The target is large ribosomal subunit protein uL29 from Sulfolobaceae: MTLKAKEIEKMEIEEIDKKINELQMELLKLRLQSKIGTLKNTASIRNTKKDIARLLTIKIRKEREKPSSANSNKT

The starting nanobody, numbered sequentially along its chain: QVQLVETGGGLVQAGGSLRLSCAASGNISSLDDLGWYRQAPGKQRELVAAIVSGGETSYADSVQGRFTISRDNAKNAVYLQMNSLTPEDTAVYFCNALRFNIGVPISYDDYWGQGTQVTVSS

Structure prediction before any mutation:
Amino acid sequence: MTLKAKEIEKMEIEEIDKKINELQMELLKLRLQSKIGTLKNTASIRNTKKDIARLLTIKIRKEREKPSSANSNKT
Amino acid sequence: QVQLVETGGGLVQAGGSLRLSCAASGNISSLDDLGWYRQAPGKQRELVAAIVSGGETSYADSVQGRFTISRDNAKNAVYLQMNSLTPEDTAVYFCNALRFNIGVPISYDDYWGQGTQVTVSS
């Protein structure tokens, strides 16, 4: 386990996006290593996907919880 | 494709209890996030409770300690146990699910049920 939900909840959305991008690059590296037969720990792909999914889940919850100042009903 | 169907809504007296069920047409073990949202008239839809695939739960402050989300992978269902209900809990309750497609690019599927009305009378 590399990421905990309580740590992610403290992050700003921009920090979450940056982390997702970093993990996508790592996932690409792991997938290439698997394709050419040099990946020794195949669970690393599954674990990286789970970390990305957790980041995305919390990002979406944060976006849904934000009050919208674009509320058009100001009268 | 996952279809979600809510049941268990209805009219209940303040202080009462109600259990909502959400049946899924797909395998819920493949979903990354499952949750209940609610929308009262004239208000925005708000998160009530959520459970991720790893089992961690999250609750809105207004329902903490009164509501419990659970899931049963064998029955392919998600539940919301609502205790100590008040008129403020009156809303349409929606089951929601997220599935992430972790590729290049990342995409996700967002599934919603039709909603079930919960009305709490004083």

All structures and binding outcomes here are computer predictions, not measurements.

The first candidate carries S to W at position 58 and F to R at position 100, and is predicted to be affinity-reducing. In the starting binder, S58 in CDR2 grazes target R61, while F100 in CDR3 rests on target A53, L56, T57 and I60. The candidate has no reliable pose. A charge probably suits this largely nonpolar patch poorly, but either mutation could be responsible.

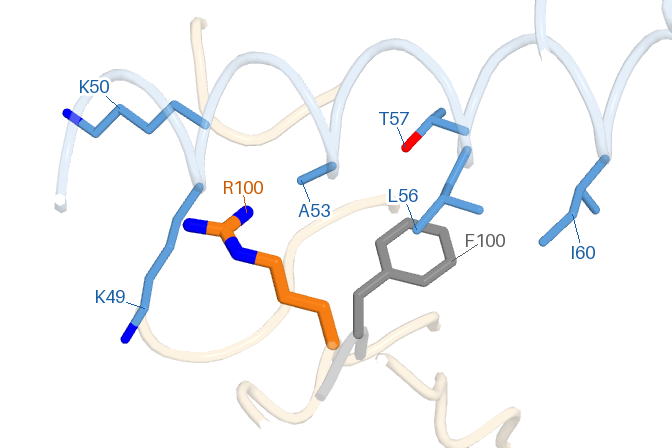
F to R at position 100, overlaid on the earlier pose near target A53, L56, T57 and I60, with the old side chain gray, the new one orange and target residues blue. Dashes in these pictures mark polar contacts in a single prediction; a bond that most other predictions lack is treated as absent in the text.

When S to D at position 29 and F to H at position 100 are set against the incumbent, the best design so far, the predicted advantage goes to the incumbent. Binder S29 in CDR1 has no steady contact, so suspicion falls on the more polar ring at position 100. No dependable pose is available to confirm this.

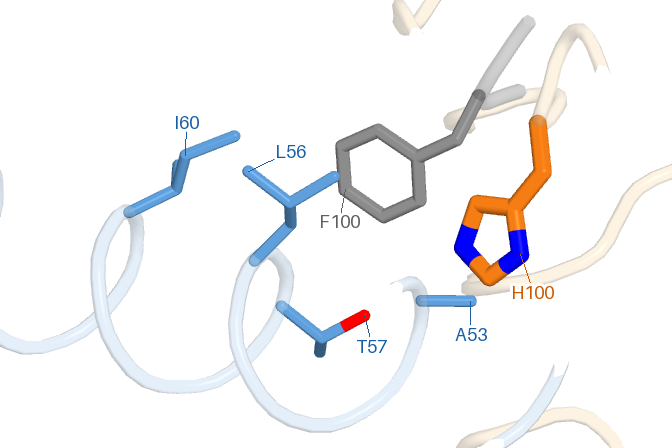
F to H at position 100, overlaid on the earlier pose near target A53, L56, T57 and I60.

Were the binder to take on I to F at position 106, the expected result would be a loss of binding. This CDR3 isoleucine packs against target Q24 and L56. The candidate's placement is uncertain, but a rigid ring may be too bulky here.

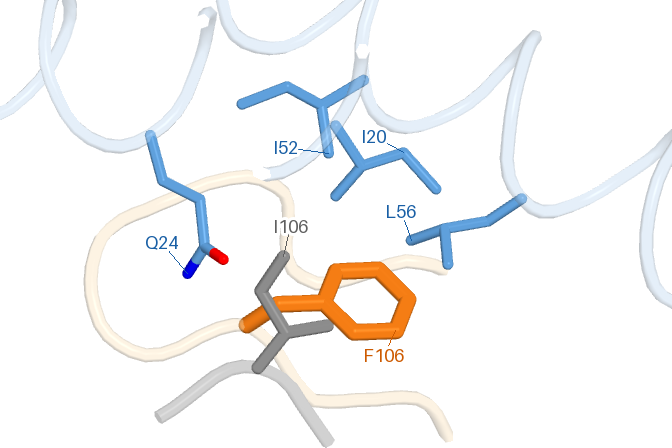
I to F at position 106, overlaid on the earlier pose near target Q24 and L56.

After D to Y at position 33 and F to I at position 100, predicted binding is reduced, and no clear pose emerges. Binder D33 in CDR1 lies against target T57 and forms a salt bridge with target R61. Tyrosine cannot supply that charge, although its effect is inseparable from that of the isoleucine.

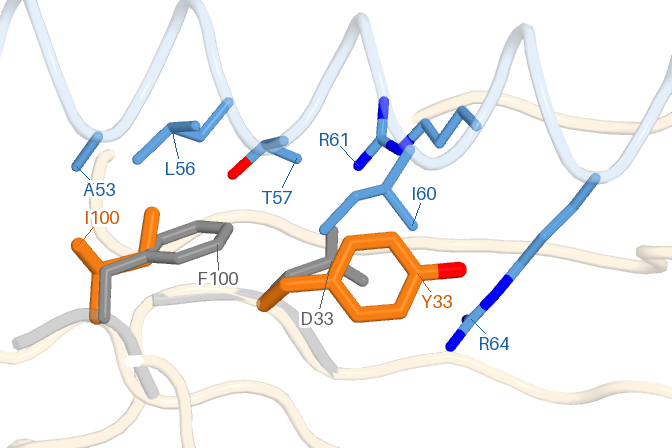
D to Y at position 33 and F to I at position 100, overlaid on the earlier pose near target A53, L56, T57, I60 and R61.

With F to V at position 100, predicted binding improves, and this candidate becomes the incumbent. Valine keeps target A53 and L56 but gives up T57 and I60. Elsewhere, binder I106 leaves target L56, and binder E56 trades its salt bridge with target R54 for packing on target K4 and A5 and a hydrogen bond to the A5 backbone. A smaller nonpolar residue may let the binder settle differently.

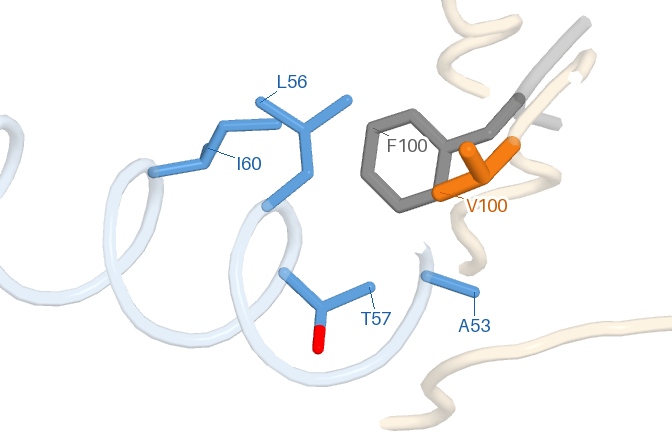
F to V at position 100, beside target A53, L56, T57 and I60.

With D to G at position 110, the binder's modelled hold on the target loosens sharply. D110 in CDR3 forms a salt bridge with target R64, which glycine cannot replace. The candidate lacks a trustworthy pose, suggesting that this pair anchors the complex.

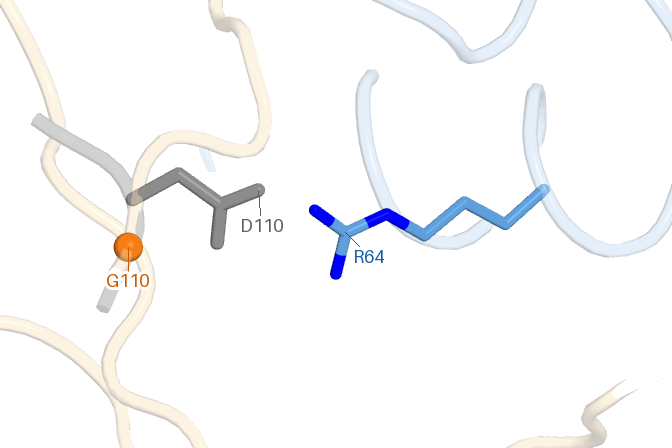
D to G at position 110, overlaid on the earlier pose near target R64.

The mutation L to F at position 98 is predicted to be strongly affinity-reducing. Binder L98 in CDR3 sits against target T57 and I60. Phenylalanine is also hydrophobic, yet yields no reliable pose, so the likely difficulty is size or shape.

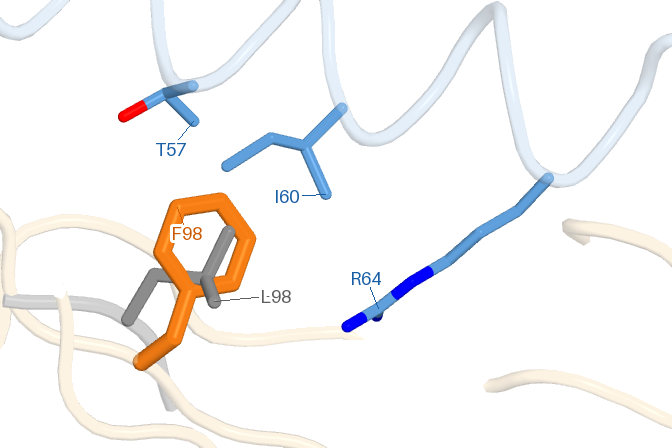
L to F at position 98, near target T57, I60 and R64.

Comparing G to D at position 54 plus S to K at position 58 with the incumbent gives the candidate the predicted advantage, and both CDR2 mutations are kept. Binder G54 only brushes target R54, whereas D54 forms a salt bridge with it. Binder S58, by now hydrogen-bonded to target E9, becomes a lysine that packs against E9 and pairs with its charge. Binder E56 loses target K4, and binder T57 loses a backbone hydrogen bond to target K6. The new charge pairs plausibly outweigh these losses.

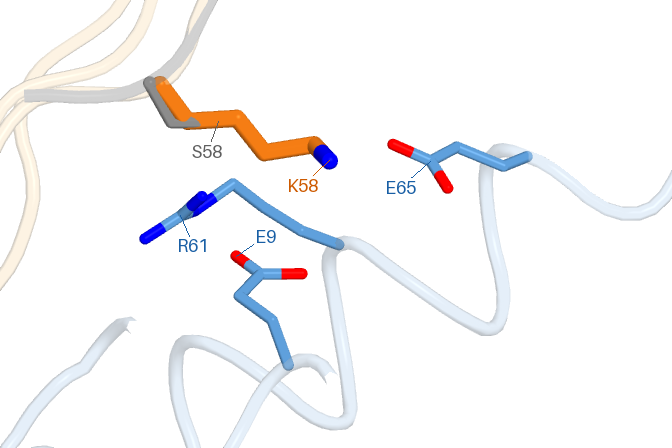
S to K at position 58, near target E9, R61 and E65.

Were the binder to adopt D to N at position 110, a large loss of binding would be expected. Asparagine has nearly the shape of aspartate and still hydrogen-bonds to target R64, but the salt bridge is gone. Together with the glycine result, this points to a need for the negative charge itself.

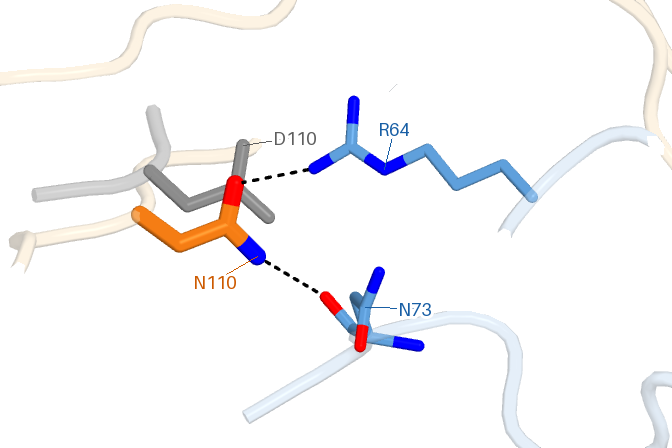
D to N at position 110, near target R64 and N73.

After S to D at position 29 alone, predicted binding is essentially unchanged. Neither residue steadily touches the target, and new packing of binder V52 on target R54 brings no evident benefit. This supports blaming H100 in the earlier pairing, although the background now differs.

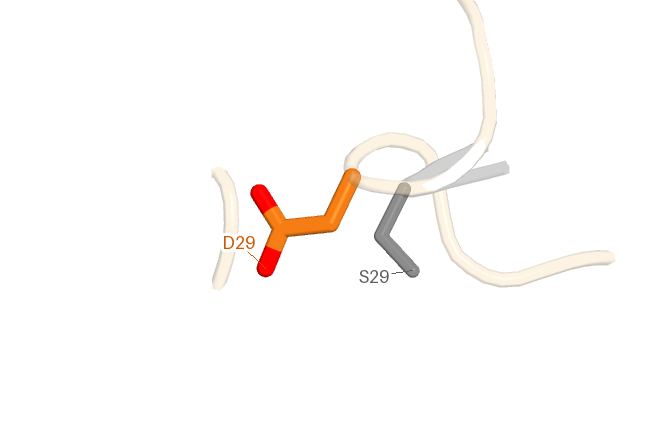
S to D at position 29, with no target residue close enough to draw.

With K to S at position 58, predicted binding weakens. Serine hydrogen-bonds to target E9 but lacks the lysine's packing and salt bridge. Because binder D54 remains, this reversal shows that K58 makes its own contribution.

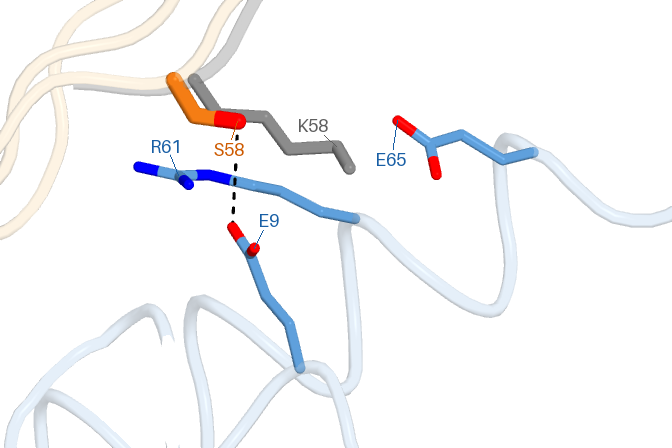
K to S at position 58, near target E9, R61 and E65.

With N to T at position 96, the modelled hold on the target loosens greatly. Binder N96 in CDR3 hydrogen-bonds to target R64, while threonine scarcely reaches it. Polarity alone seems insufficient without the length to place the bond.

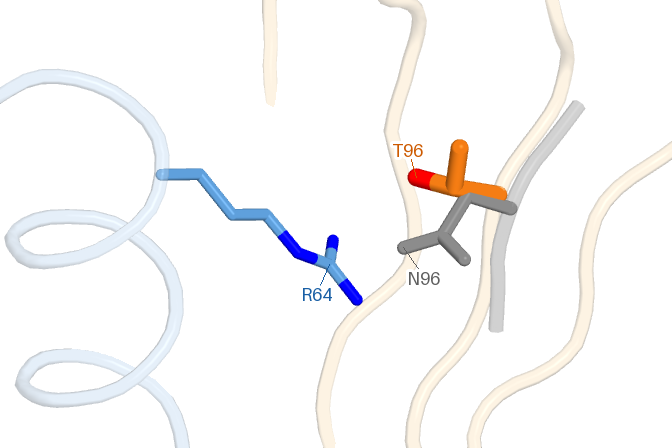
N to T at position 96, beside target R64.

The pair D to T at position 33 and K to S at position 58 is predicted to be strongly affinity-reducing, with no dependable pose. It removes the charges that pair with target R61 and E9. The loss exceeds that from serine alone, suggesting that binder D33 matters too.

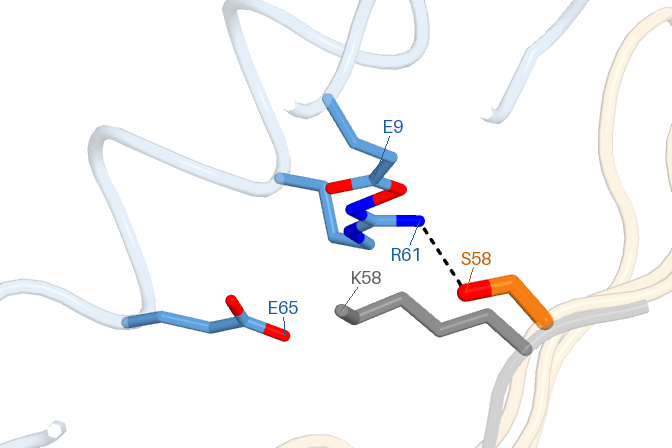
K to S at position 58, near target E9, R61 and E65.

Between V to N at position 52 and the incumbent, the predicted advantage lies with the candidate, which is carried forward. This CDR2 valine lightly touches target A5, T57 and R61, and asparagine just as lightly touches A5 and R54. However, binder D54 gains a salt bridge with target K50, and binder E56 regains one with target R54. The benefit may be indirect, through better placement of these acidic neighbours.

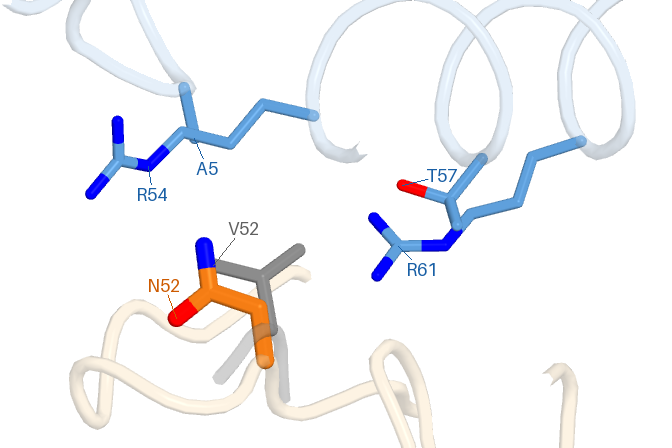
V to N at position 52, near target A5, R54, T57 and R61.

Were the binder to take on I to T at position 28, no real change in binding would be expected. Neither side chain at this CDR1 site has a lasting target contact, so the incumbent stays.

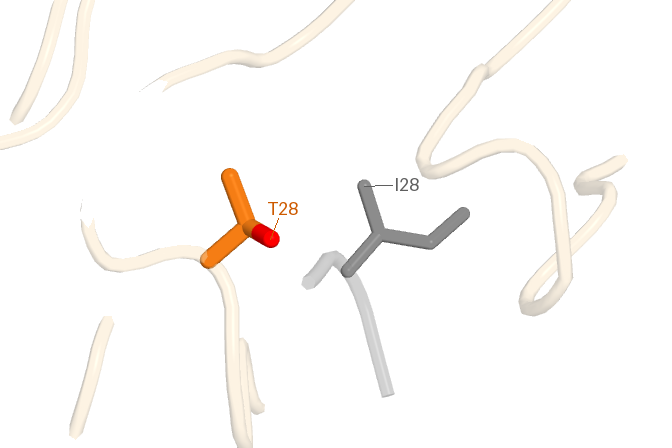
I to T at position 28, with the old binder overlaid on the new pose and no target residue close enough to draw.

After S to T at position 53 and P to T at position 105, predicted binding is about the same, and neither is kept. The original residues, in CDR2 and CDR3, have no steady contacts. The threonines merely skim target K50 and Q24, respectively.

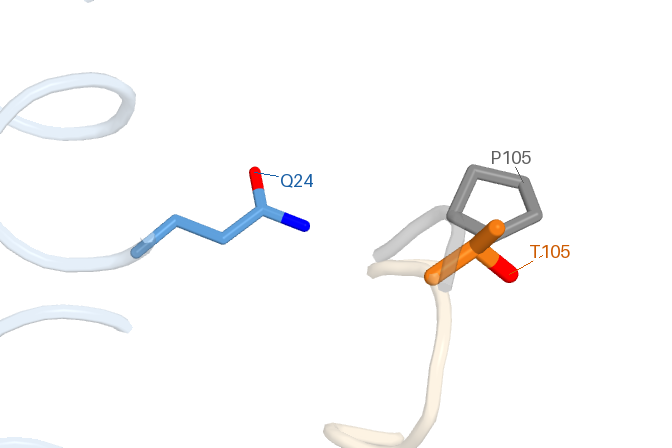
P to T at position 105, beside target Q24.

With L to I at position 98, predicted binding holds steady, and the incumbent keeps leucine. Isoleucine preserves the packing on target T57 and I60. Unlike phenylalanine, it matches leucine in volume, which probably explains the tolerance.

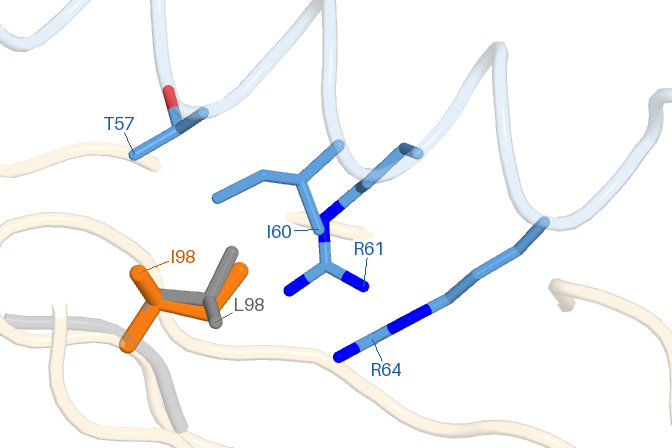
L to I at position 98, near target T57, I60, R61 and R64.

With G to K at position 103 and S to T at position 107, the modelled hold is about unchanged, and the incumbent remains. Before and after, these CDR3 positions make only glancing contact with target Q24 and L56, respectively. The added charge finds no partner.

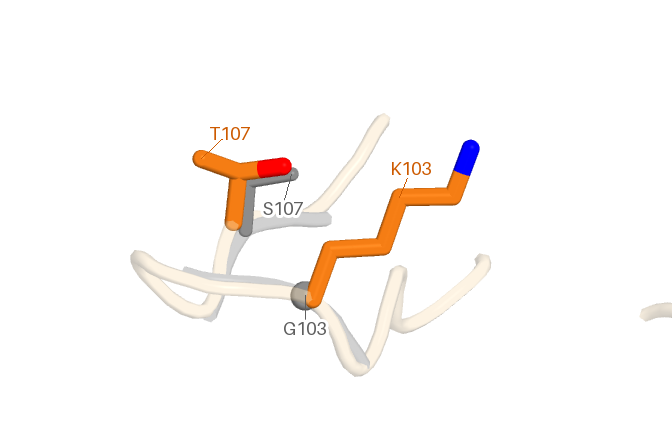
G to K at position 103 and S to T at position 107, with no target residue close enough to draw.

The combination of L to Y at position 98 and Y to Q at position 108 is predicted to be strongly affinity-reducing, and its pose is unresolved. It again puts a ring at position 98, and removes the CDR3 tyrosine that covers target L56 and I60. The phenylalanine result suggests that the first mutation could suffice, leaving the cost of the second unknown.

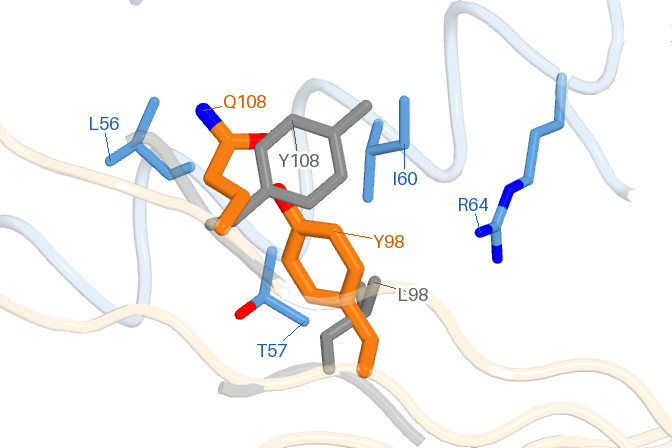
L to Y at position 98 and Y to Q at position 108, near target L56, T57, I60 and R64.

The best design overall carries V to N at position 52, G to D at position 54, S to K at position 58 and F to V at position 100. It is predicted to bind far better than the start, with moderate confidence in the modelled interface.

Its sequence is: QVQLVETGGGLVQAGGSLRLSCAASGNISSLDDLGWYRQAPGKQRELVAAINSDGETKYADSVQGRFTISRDNAKNAVYLQMNSLTPEDTAVYFCNALRVNIGVPISYDDYWGQGTQVTVSS

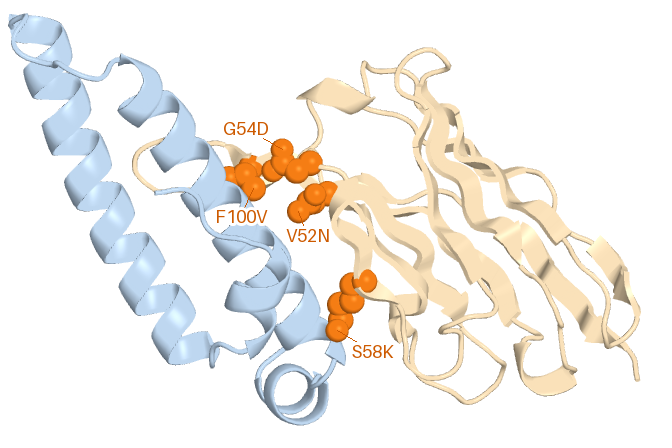
The final complex, with the target pale blue, the binder pale orange and side chains that differ from the start as orange spheres.

The predictions favor a binder that combines compact nonpolar packing with matched charges on the target's helices. Against target A53, L56, T57 and I60, they favor valine at binder position 100 and leucine or isoleucine at 98. Binder I106 on target Q24, Y108 on L56 and I60, and I102 on K49 and I52 extend this packing, though Y108 is never varied alone and I102 is untested.

Target R64 appears to want both the charge of binder D110 and the hydrogen bond of N96, with framework Y37 and W112 packed against it. The other favored pairings are binder D33 with target R61, binder K58 with target E9, and binder D54 and E56 with the basic patch of target K50 and R54, apparently helped by binder N52.

The predictions argue against aromatic rings at binder positions 98 and 106, shortening N96, and removing the charge at 58, 110 or probably 33. Charged or polar residues at 100 are also suspect, while the mutations tried at the peripheral positions 28, 29, 53, 103, 105 and 107 offer no expected gain.